How does a small binding domain hold on to a surface that is oily in one spot and charged in the next? That is the problem posed by this site on a DUF3291 domain-containing protein, where helices and loops display aromatic rings alongside acidic, basic and hydroxyl groups. The binder is a 121-residue nanobody. All structures and binding outcomes here are computed, not measured.

Target: MTASAHADHLAQLNVATLRHPLDDPRMAPFVEMLDPVNAAADAAPGFVWRLVEEGTADATGLRPAGENVIVNLTVWETREALWDFTYRSGHLEVMRRRREWFERHVEAHLVLWWIPAGHLPTVGEALERLADLRAHGPSPRAFTFTSSYTAVEAAQHLQAGPPVRPGQATRSARPTSATDAAAV

Starting nanobody: QWQLVESGGGLVQAGGSLRLSCTASGRTLSNYLVGWYRQTAGNEREWVAFIVGFGKAYYADSVKGRFTISRDNAKNTVYLQMNSLKPEDTAVYYCARPGERSYEPLDMDYWGQGTPVTVSS

A model of the two together, with the target as the first chain:
Amino acid sequence: MTASAHADHLAQLNVATLRHPLDDPRMAPFVEMLDPVNAAADAAPGFVWRLVEEGTADATGLRPAGENVIVNLTVWETREALWDFTYRSGHLEVMRRRREWFERHVEAHLVLWWIPAGHLPTVGEALERLADLRAHGPSPRAFTFTSSYTAVEAAQHLQAGPPVRPGQATRSARPTSATDAAAV
Amino acid sequence: QWQLVESGGGLVQAGGSLRLSCTASGRTLSNYLVGWYRQTAGNEREWVAFIVGFGKAYYADSVKGRFTISRDNAKNTVYLQMNSLKPEDTAVYYCARPGERSYEPLDMDYWGQGTPVTVSS
Repeated sequence: MTASAHADHLAQLNVATLRHPLDDPRMAPFVEMLDPVNAAADAAPGFVWRLVEEGTADATGLRPAGENVIVNLTVWETREALWDFTYRSGHLEVMRRRREWFERHVEAHLVLWWIPAGHLPTVGEALERLADLRAHGPSPRAFTFTSSYTAVEAAQHLQAGPPVRPGQATRSARPTSATDAAAV
Repeated sequence: QWQLVESGGGLVQAGGSLRLSCTASGRTLSNYLVGWYRQTAGNEREWVAFIVGFGKAYYADSVKGRFTISRDNAKNTVYLQMNSLKPEDTAVYYCARPGERSYEPLDMDYWGQGTPVTVSS
């Protein structure tokens, strides 16, 4: 039996710089929305996974991108699933009010990329994708809602990169970096 | 000079239909997210519908099932077909597109001047 190749899944990271500490009364409307928005995501068609700090219900206690910066990292089966959730009225309310709680950034703070189905991104991987987007603009390797790519386009982009031919007799292709293995 | 131009607005009775057009000159709408917004006097603009670059459309709950957004890339035009219109749909309707360097969802850099729609009871 050949295992069916599952479609790639879509990963999404956004970062947001807090205007105030989460326990400030001005942040209470945002904090009150966390559980309903996360529950809506959890129940959304095509939702796969979201980052949650161990022992909590969300990721707002994690500070991998800076002391005043919170992260949101999710995985979805398809672009349509993520877009459908993003543009639902409940999620739009959070997005409409975000400037009450978060500073405006002049550089990219949201990035999308394809991962193999069944894999979950690390925060480190996600931050590297954000850095790629910031340095090079949208591409099949790292993209945005306004300029997006299919999993097929992303796969074709990797094949068009530096030629690495599977099965070519290179004795033990250097196993020194997982990122070098992306030449799959 | 680059512009977004809305047209197709007017006066219509409740239950009627209108089709709005948003045509760009000088820049492409192809492959961009394009949105329709509406505004009543004294209020902020309200999102109505988006069509994303790969063709999927999204609607505010208040218009879902009644409005349809579509695009014709050959004419560099996006349409909003508005059916079963209600008096509460009365507003100035705007189309909008993000800039080439816009990274935030829902942040639109380019706006048309608007086309008025009045739905009488």

Numbering runs sequentially along each chain and follows no antibody scheme. Each step is compared with the reference, the best design so far.

Step 1. With F50Y/Y58F in the binder's CDR2 loop, the modelled complex seems more loosely bound. In the reference, Phe50 rests on the target's Tyr87, while Tyr58 lies against target Trp83, Asp84 and Tyr87 and hydrogen-bonds to Asp84. The edits add a hydroxyl to one ring and remove the bonding hydroxyl from the other. Either could be responsible, and the variant cannot be placed reliably on the target.

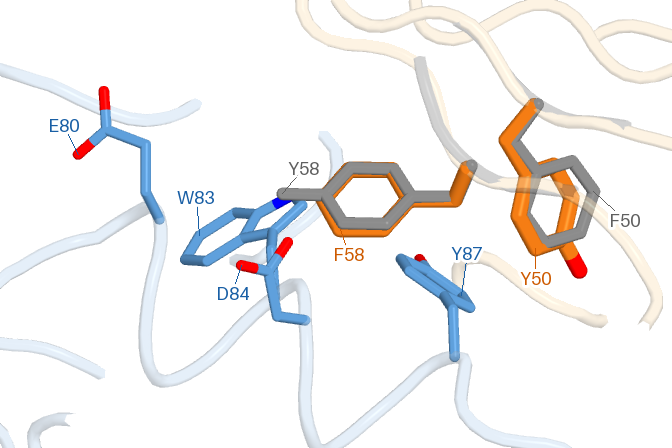
F50Y/Y58F laid onto the earlier pose, with old side chains gray, new ones orange, and target Glu80, Trp83, Asp84 and Tyr87 blue. In every panel, a dashed line is a polar contact in that particular model; the text goes by what most predictions agree on, which may be fewer bonds.

Step 2. The edit is K56R, in CDR2, and the predicted effect on binding is stabilizing. Lys56 forms a salt bridge with the target's Asp84. Arginine keeps that bridge and also lies against target Glu80 and Asp84, so its broad, flat charged group probably suits this acidic stretch of helix. Elsewhere, binder Glu104 gains packing against target Arg98, and binder Asp107 loses a salt bridge to target Arg104. K56R is carried forward.

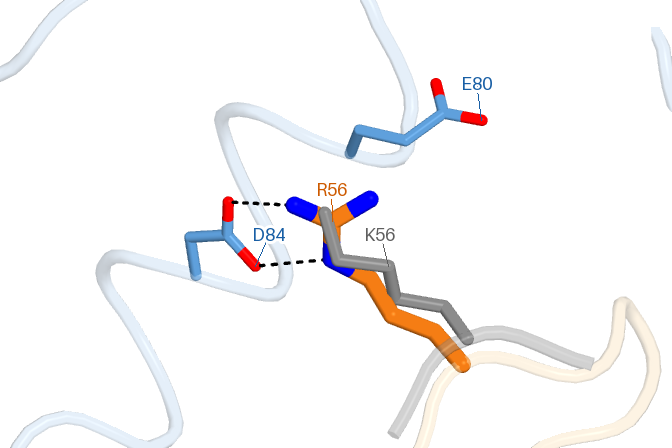
K56R beside target Glu80 and Asp84.

Step 3. Consider F54Y/R101I, which is expected to worsen binding. Phe54 in CDR2 sits against the target's Arg79, Glu80 and Trp83, whereas Arg101 in CDR3 only grazes target Arg134 and Gly137. An added hydroxyl might fit poorly at the more engaged position, but the variant has no trustworthy structure and the two effects cannot be separated.

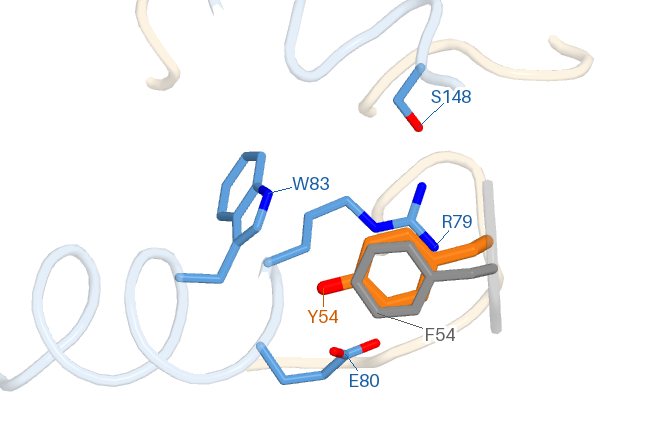
F54Y with target Arg79, Glu80, Trp83 and Ser148.

Step 4. Within the binder, F54Q sharply decreases predicted affinity for the target. Glutamine puts a flexible, polar amide where a ring meets target Arg79, Glu80 and Trp83, and no convincing binding arrangement emerges. The likely loss is a flat, nonpolar face that covers the tryptophan and the carbon portions of its charged neighbours.

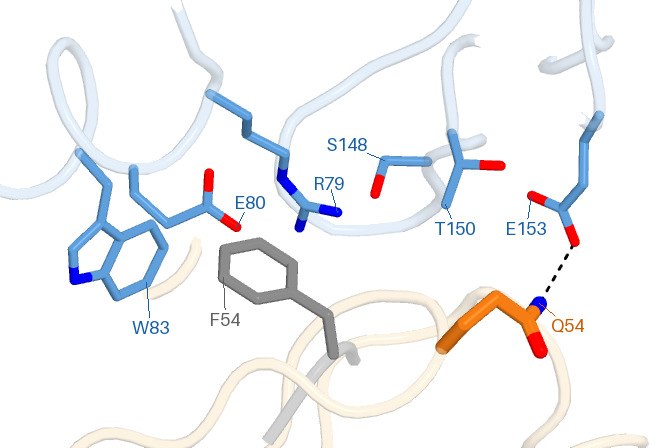
F54Q among target residues including Arg79, Glu80 and Trp83.

Step 5. With L33M/G53H, the computed complex seems more tightly bound. In CDR1, Met33 touches the target's Tyr87, as leucine did. In CDR2, Gly53 has no consistent partner, but histidine reaches a target loop and hydrogen-bonds to Ser148.

The nanobody also shifts: its Pro105 gains a backbone hydrogen bond to target Tyr87, while its Phe54 and Tyr103 lose contact with target Glu80 and Glu107, respectively. The new hydrogen bonds plausibly help, though neither edit can take sole credit. Both join the reference.

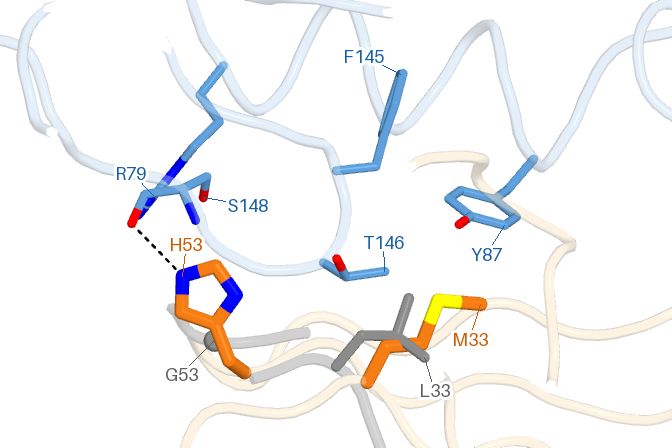
L33M/G53H with target Arg79, Tyr87, Phe145, Thr146 and Ser148.

Step 6. For Y58R/D109G, the computed verdict is strongly destabilizing for binding. The binder gives up the tyrosine that spans target Trp83, Asp84 and Tyr87, along with a CDR3 aspartate that has no lasting target contact. The variant's placement is uncertain. Tyr58 is the natural suspect, although this pair alone cannot establish that.

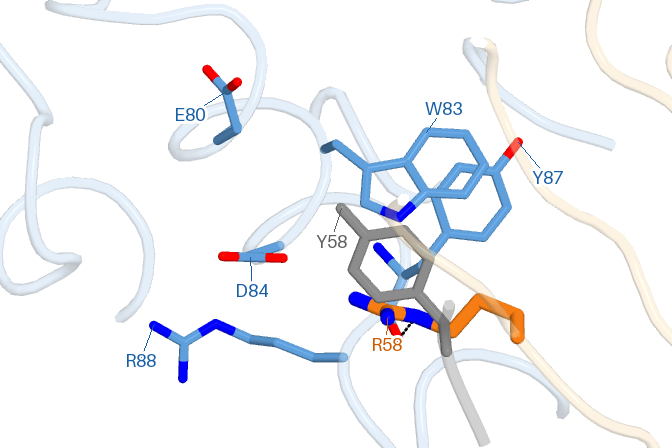
Y58R near target Glu80, Trp83, Asp84, Tyr87 and Arg88.

Step 7. Take Y58R alone, which also greatly worsens predicted binding and leaves no dependable pose. This edit is therefore damaging without D109G. Arginine might look like a good partner for the target's Asp84, but tyrosine already hydrogen-bonds to it while touching the neighbouring aromatic rings. A complementary charge apparently cannot replace that combination.

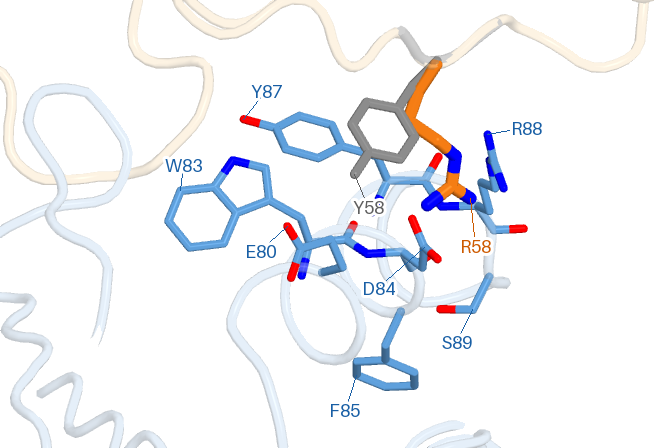
Y58R laid onto the earlier pose, with target residues including Trp83, Asp84 and Tyr87.

Step 8. In the binder's CDR3, Y103K decreases modelled affinity. Tyr103 rests against the target's Ala108 and Thr144, and lysine keeps only the Ala108 contact. A slender, charged chain probably covers these small loop residues less well than a broad ring does.

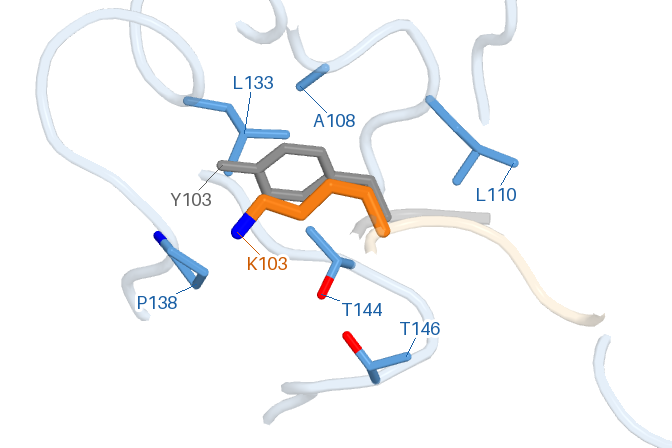
Y103K with target residues including Ala108, Thr144 and Thr146.

Step 9. With V52S, the predicted complex seems far more loosely bound. Val52 in CDR2 presses against the target's Trp83, and the serine variant finds no clear seat. Serine is smaller and more polar, so it would be expected to leave the indole ring less well covered and might bury an unpaired hydroxyl.

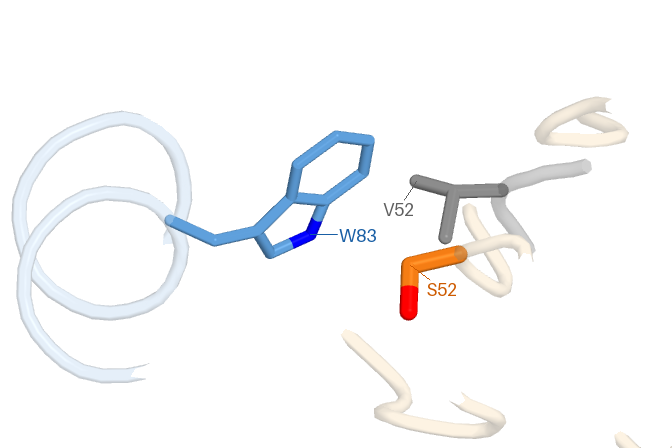
V52S beside target Trp83.

Step 10. The edit is E104T, in CDR3, and it is computed to destabilize binding. Glu104 forms salt bridges with the target's Arg98 and Arg99, hydrogen-bonds to His109, and lies against Arg98 and His109. Threonine, shorter and neutral, retains only the packing against His109. The binder also moves, and its Pro105 loses the backbone bond to target Tyr87. This basic patch seems to favor a negative charge with some reach.

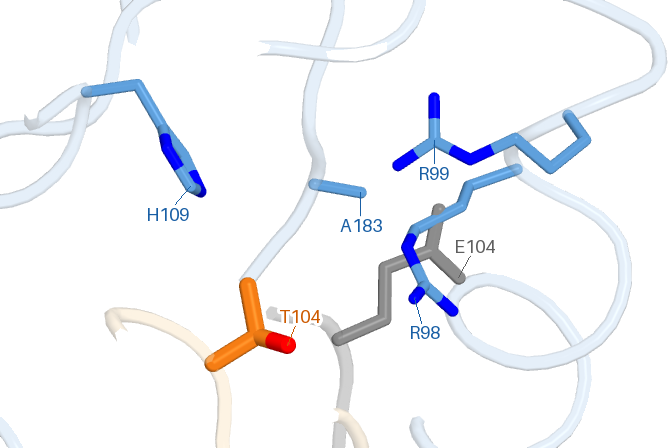
E104T with target residues including Arg98, Arg99 and His109.

Step 11. Consider A57D/L106M, which is predicted to make binding much worse. Ala57 in CDR2 has no regular contact with the target, while Leu106 in CDR3 nestles against target Leu92 and Met95. Aspartate adds negative charge to a loop facing acidic residues, and methionine is more flexible than leucine. Without a credible structure for the variant, the contacts cannot say which matters.

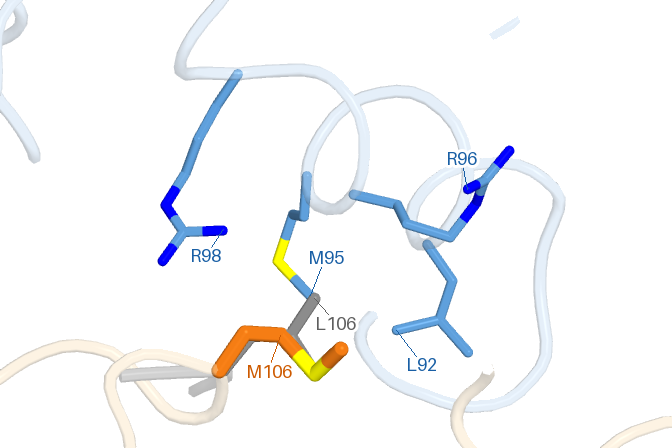
L106M laid onto the earlier pose, with target Leu92, Met95, Arg96 and Arg98.

Step 12. Within the binder, L106Y leaves expected affinity about the same. Tyrosine keeps leucine's contacts with target Leu92 and Met95 and adds Tyr87, but the nanobody repositions and its Pro105 loses touch with Met95. Gain and loss may cancel. There appears to be room for a ring here, but the reference keeps leucine.

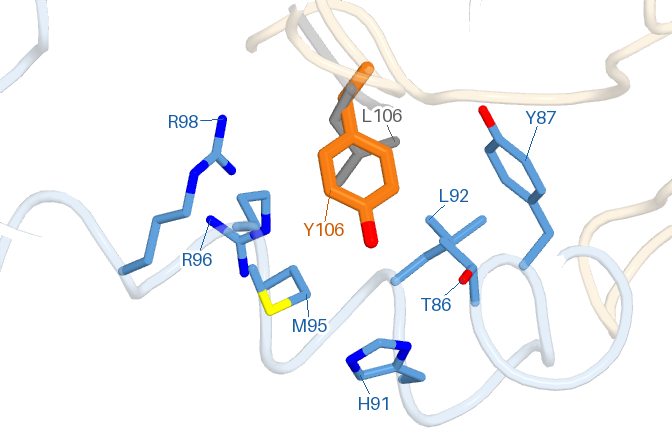
L106Y among target residues including Tyr87, Leu92 and Met95.

Step 13. With F54S, the modelled complex seems much more loosely bound. In the current reference, Phe54 covers target Arg79 and Trp83. Serine offers little of that surface, and the variant cannot be positioned with confidence. Both a long and a short polar replacement now fare badly, which points to a need for nonpolar bulk.

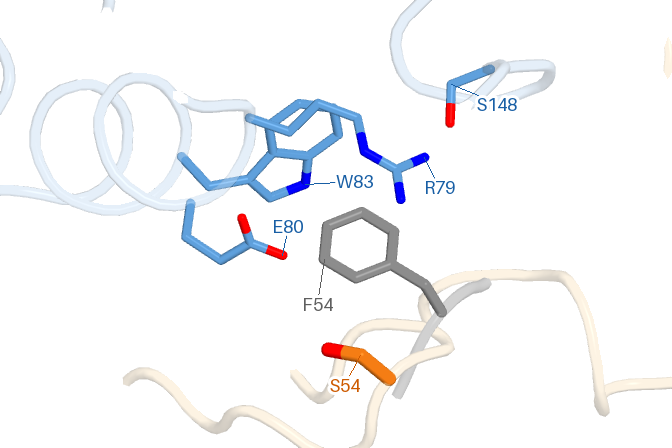
F54S with target Arg79, Glu80, Trp83 and Ser148.

Step 14. For F50V, the predicted verdict is strongly stabilizing for binding. Valine touches the target's Tyr87, as phenylalanine did, but the nanobody settles differently. Its framework residue Trp47 now reaches Tyr87 and its Phe54 regains target Glu80, while its Met33 leaves Tyr87. One reading is that the large ring kept neighbouring residues from their best fit. F50V enters the reference.

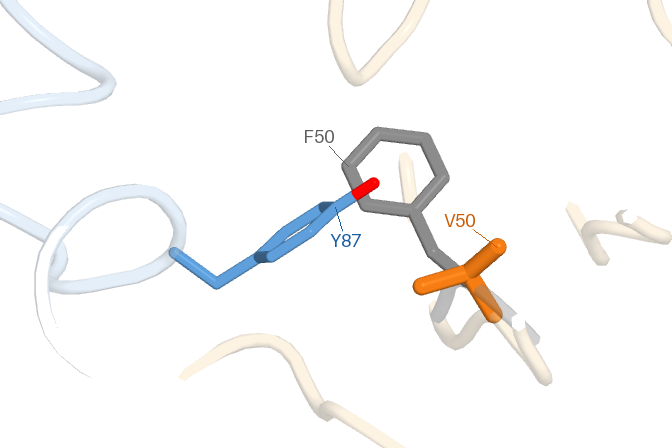
F50V beside target Tyr87.

Step 15. Take V50I/H53Y, which greatly worsens computed binding. Ile50 still meets the target's Tyr87. Tyr53 preserves histidine's hydrogen bonds to the backbone and side chain of target Ser148, but it leans on Ser148, whereas histidine leans on Trp83. Binder Val52 also loses contact with Tyr87. Extra bulk may disturb the fit around the target's aromatic pair, though neither edit is tested alone.

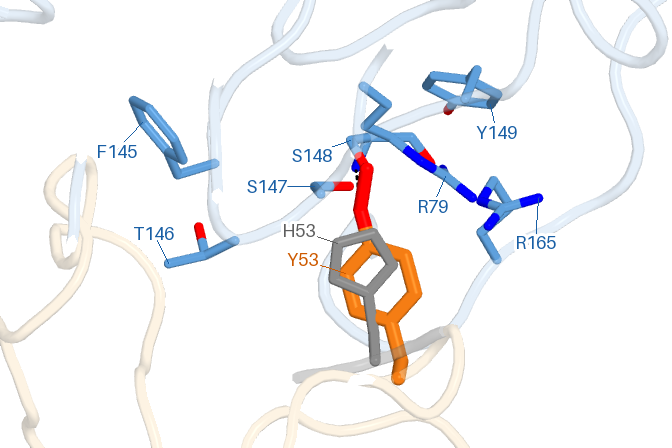
H53Y with the old binder laid onto the new pose, near target residues including Arg79, Thr146 and Ser148.

Step 16. In the binder's CDR3, P98N does not appreciably alter predicted affinity. Proline sits against the target's Thr146, and asparagine only brushes it. Binder His53 picks up a contact with Thr146, perhaps compensating. The reference keeps proline.

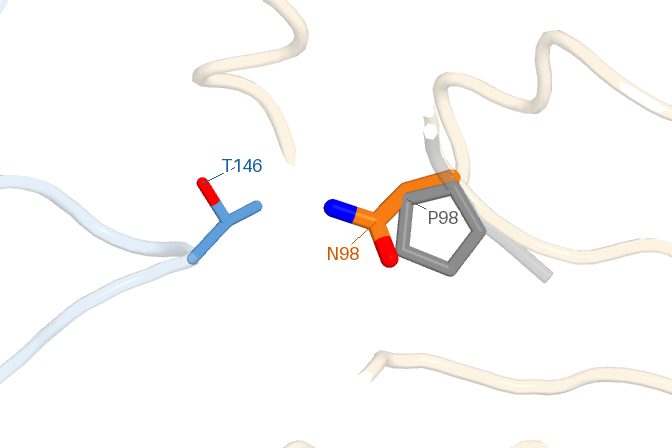
P98N beside target Thr146.

The best design in the series comes from step 14. It carries L33M/F50V/G53H/K56R, has a confidently modelled interface, and is predicted to bind far better than the start.

Final nanobody: QWQLVESGGGLVQAGGSLRLSCTASGRTLSNYMVGWYRQTAGNEREWVAVIVHFGRAYYADSVKGRFTISRDNAKNTVYLQMNSLKPEDTAVYYCARPGERSYEPLDMDYWGQGTPVTVSS

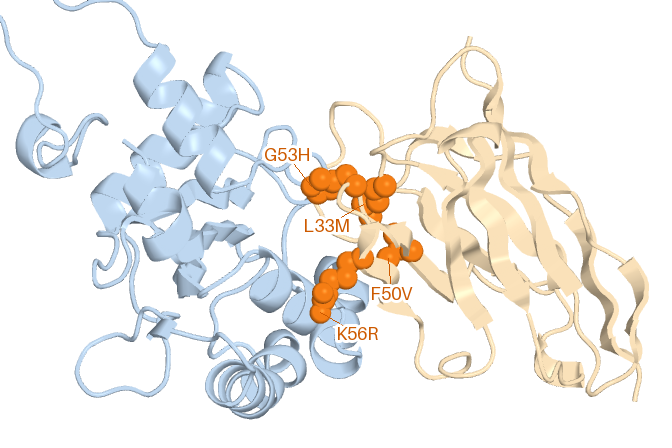
The whole final complex, with the target pale blue, the binder pale orange, and side chains that differ from the start as orange spheres.

For this target, the predictions favor a close, largely nonpolar fit around its Trp83 and Tyr87. On the binder, that means aromatic rings at Phe54 and Tyr58, compact valines at 50 and 52, and support from Trp47. In CDR3, Pro105 and a leucine or tyrosine at 106 extend the cover toward target Leu92 and Met95, while Tyr103 lies over target Ala108.

Around this core, the favored polar residues have matching partners: binder Arg56 and Tyr58 with target Asp84, and binder Glu104 with target Arg98 and His109. Binder His53 bonds to target Ser148, though its benefit is seen only together with Met33.

The predictions argue against serine at 52, serine or glutamine at 54, positive charges in place of the tyrosines at 58 and 103, and a short, neutral residue at 104. They also favor choosing size position by position, since the phenylalanine that serves well at 54 does far worse than valine at 50.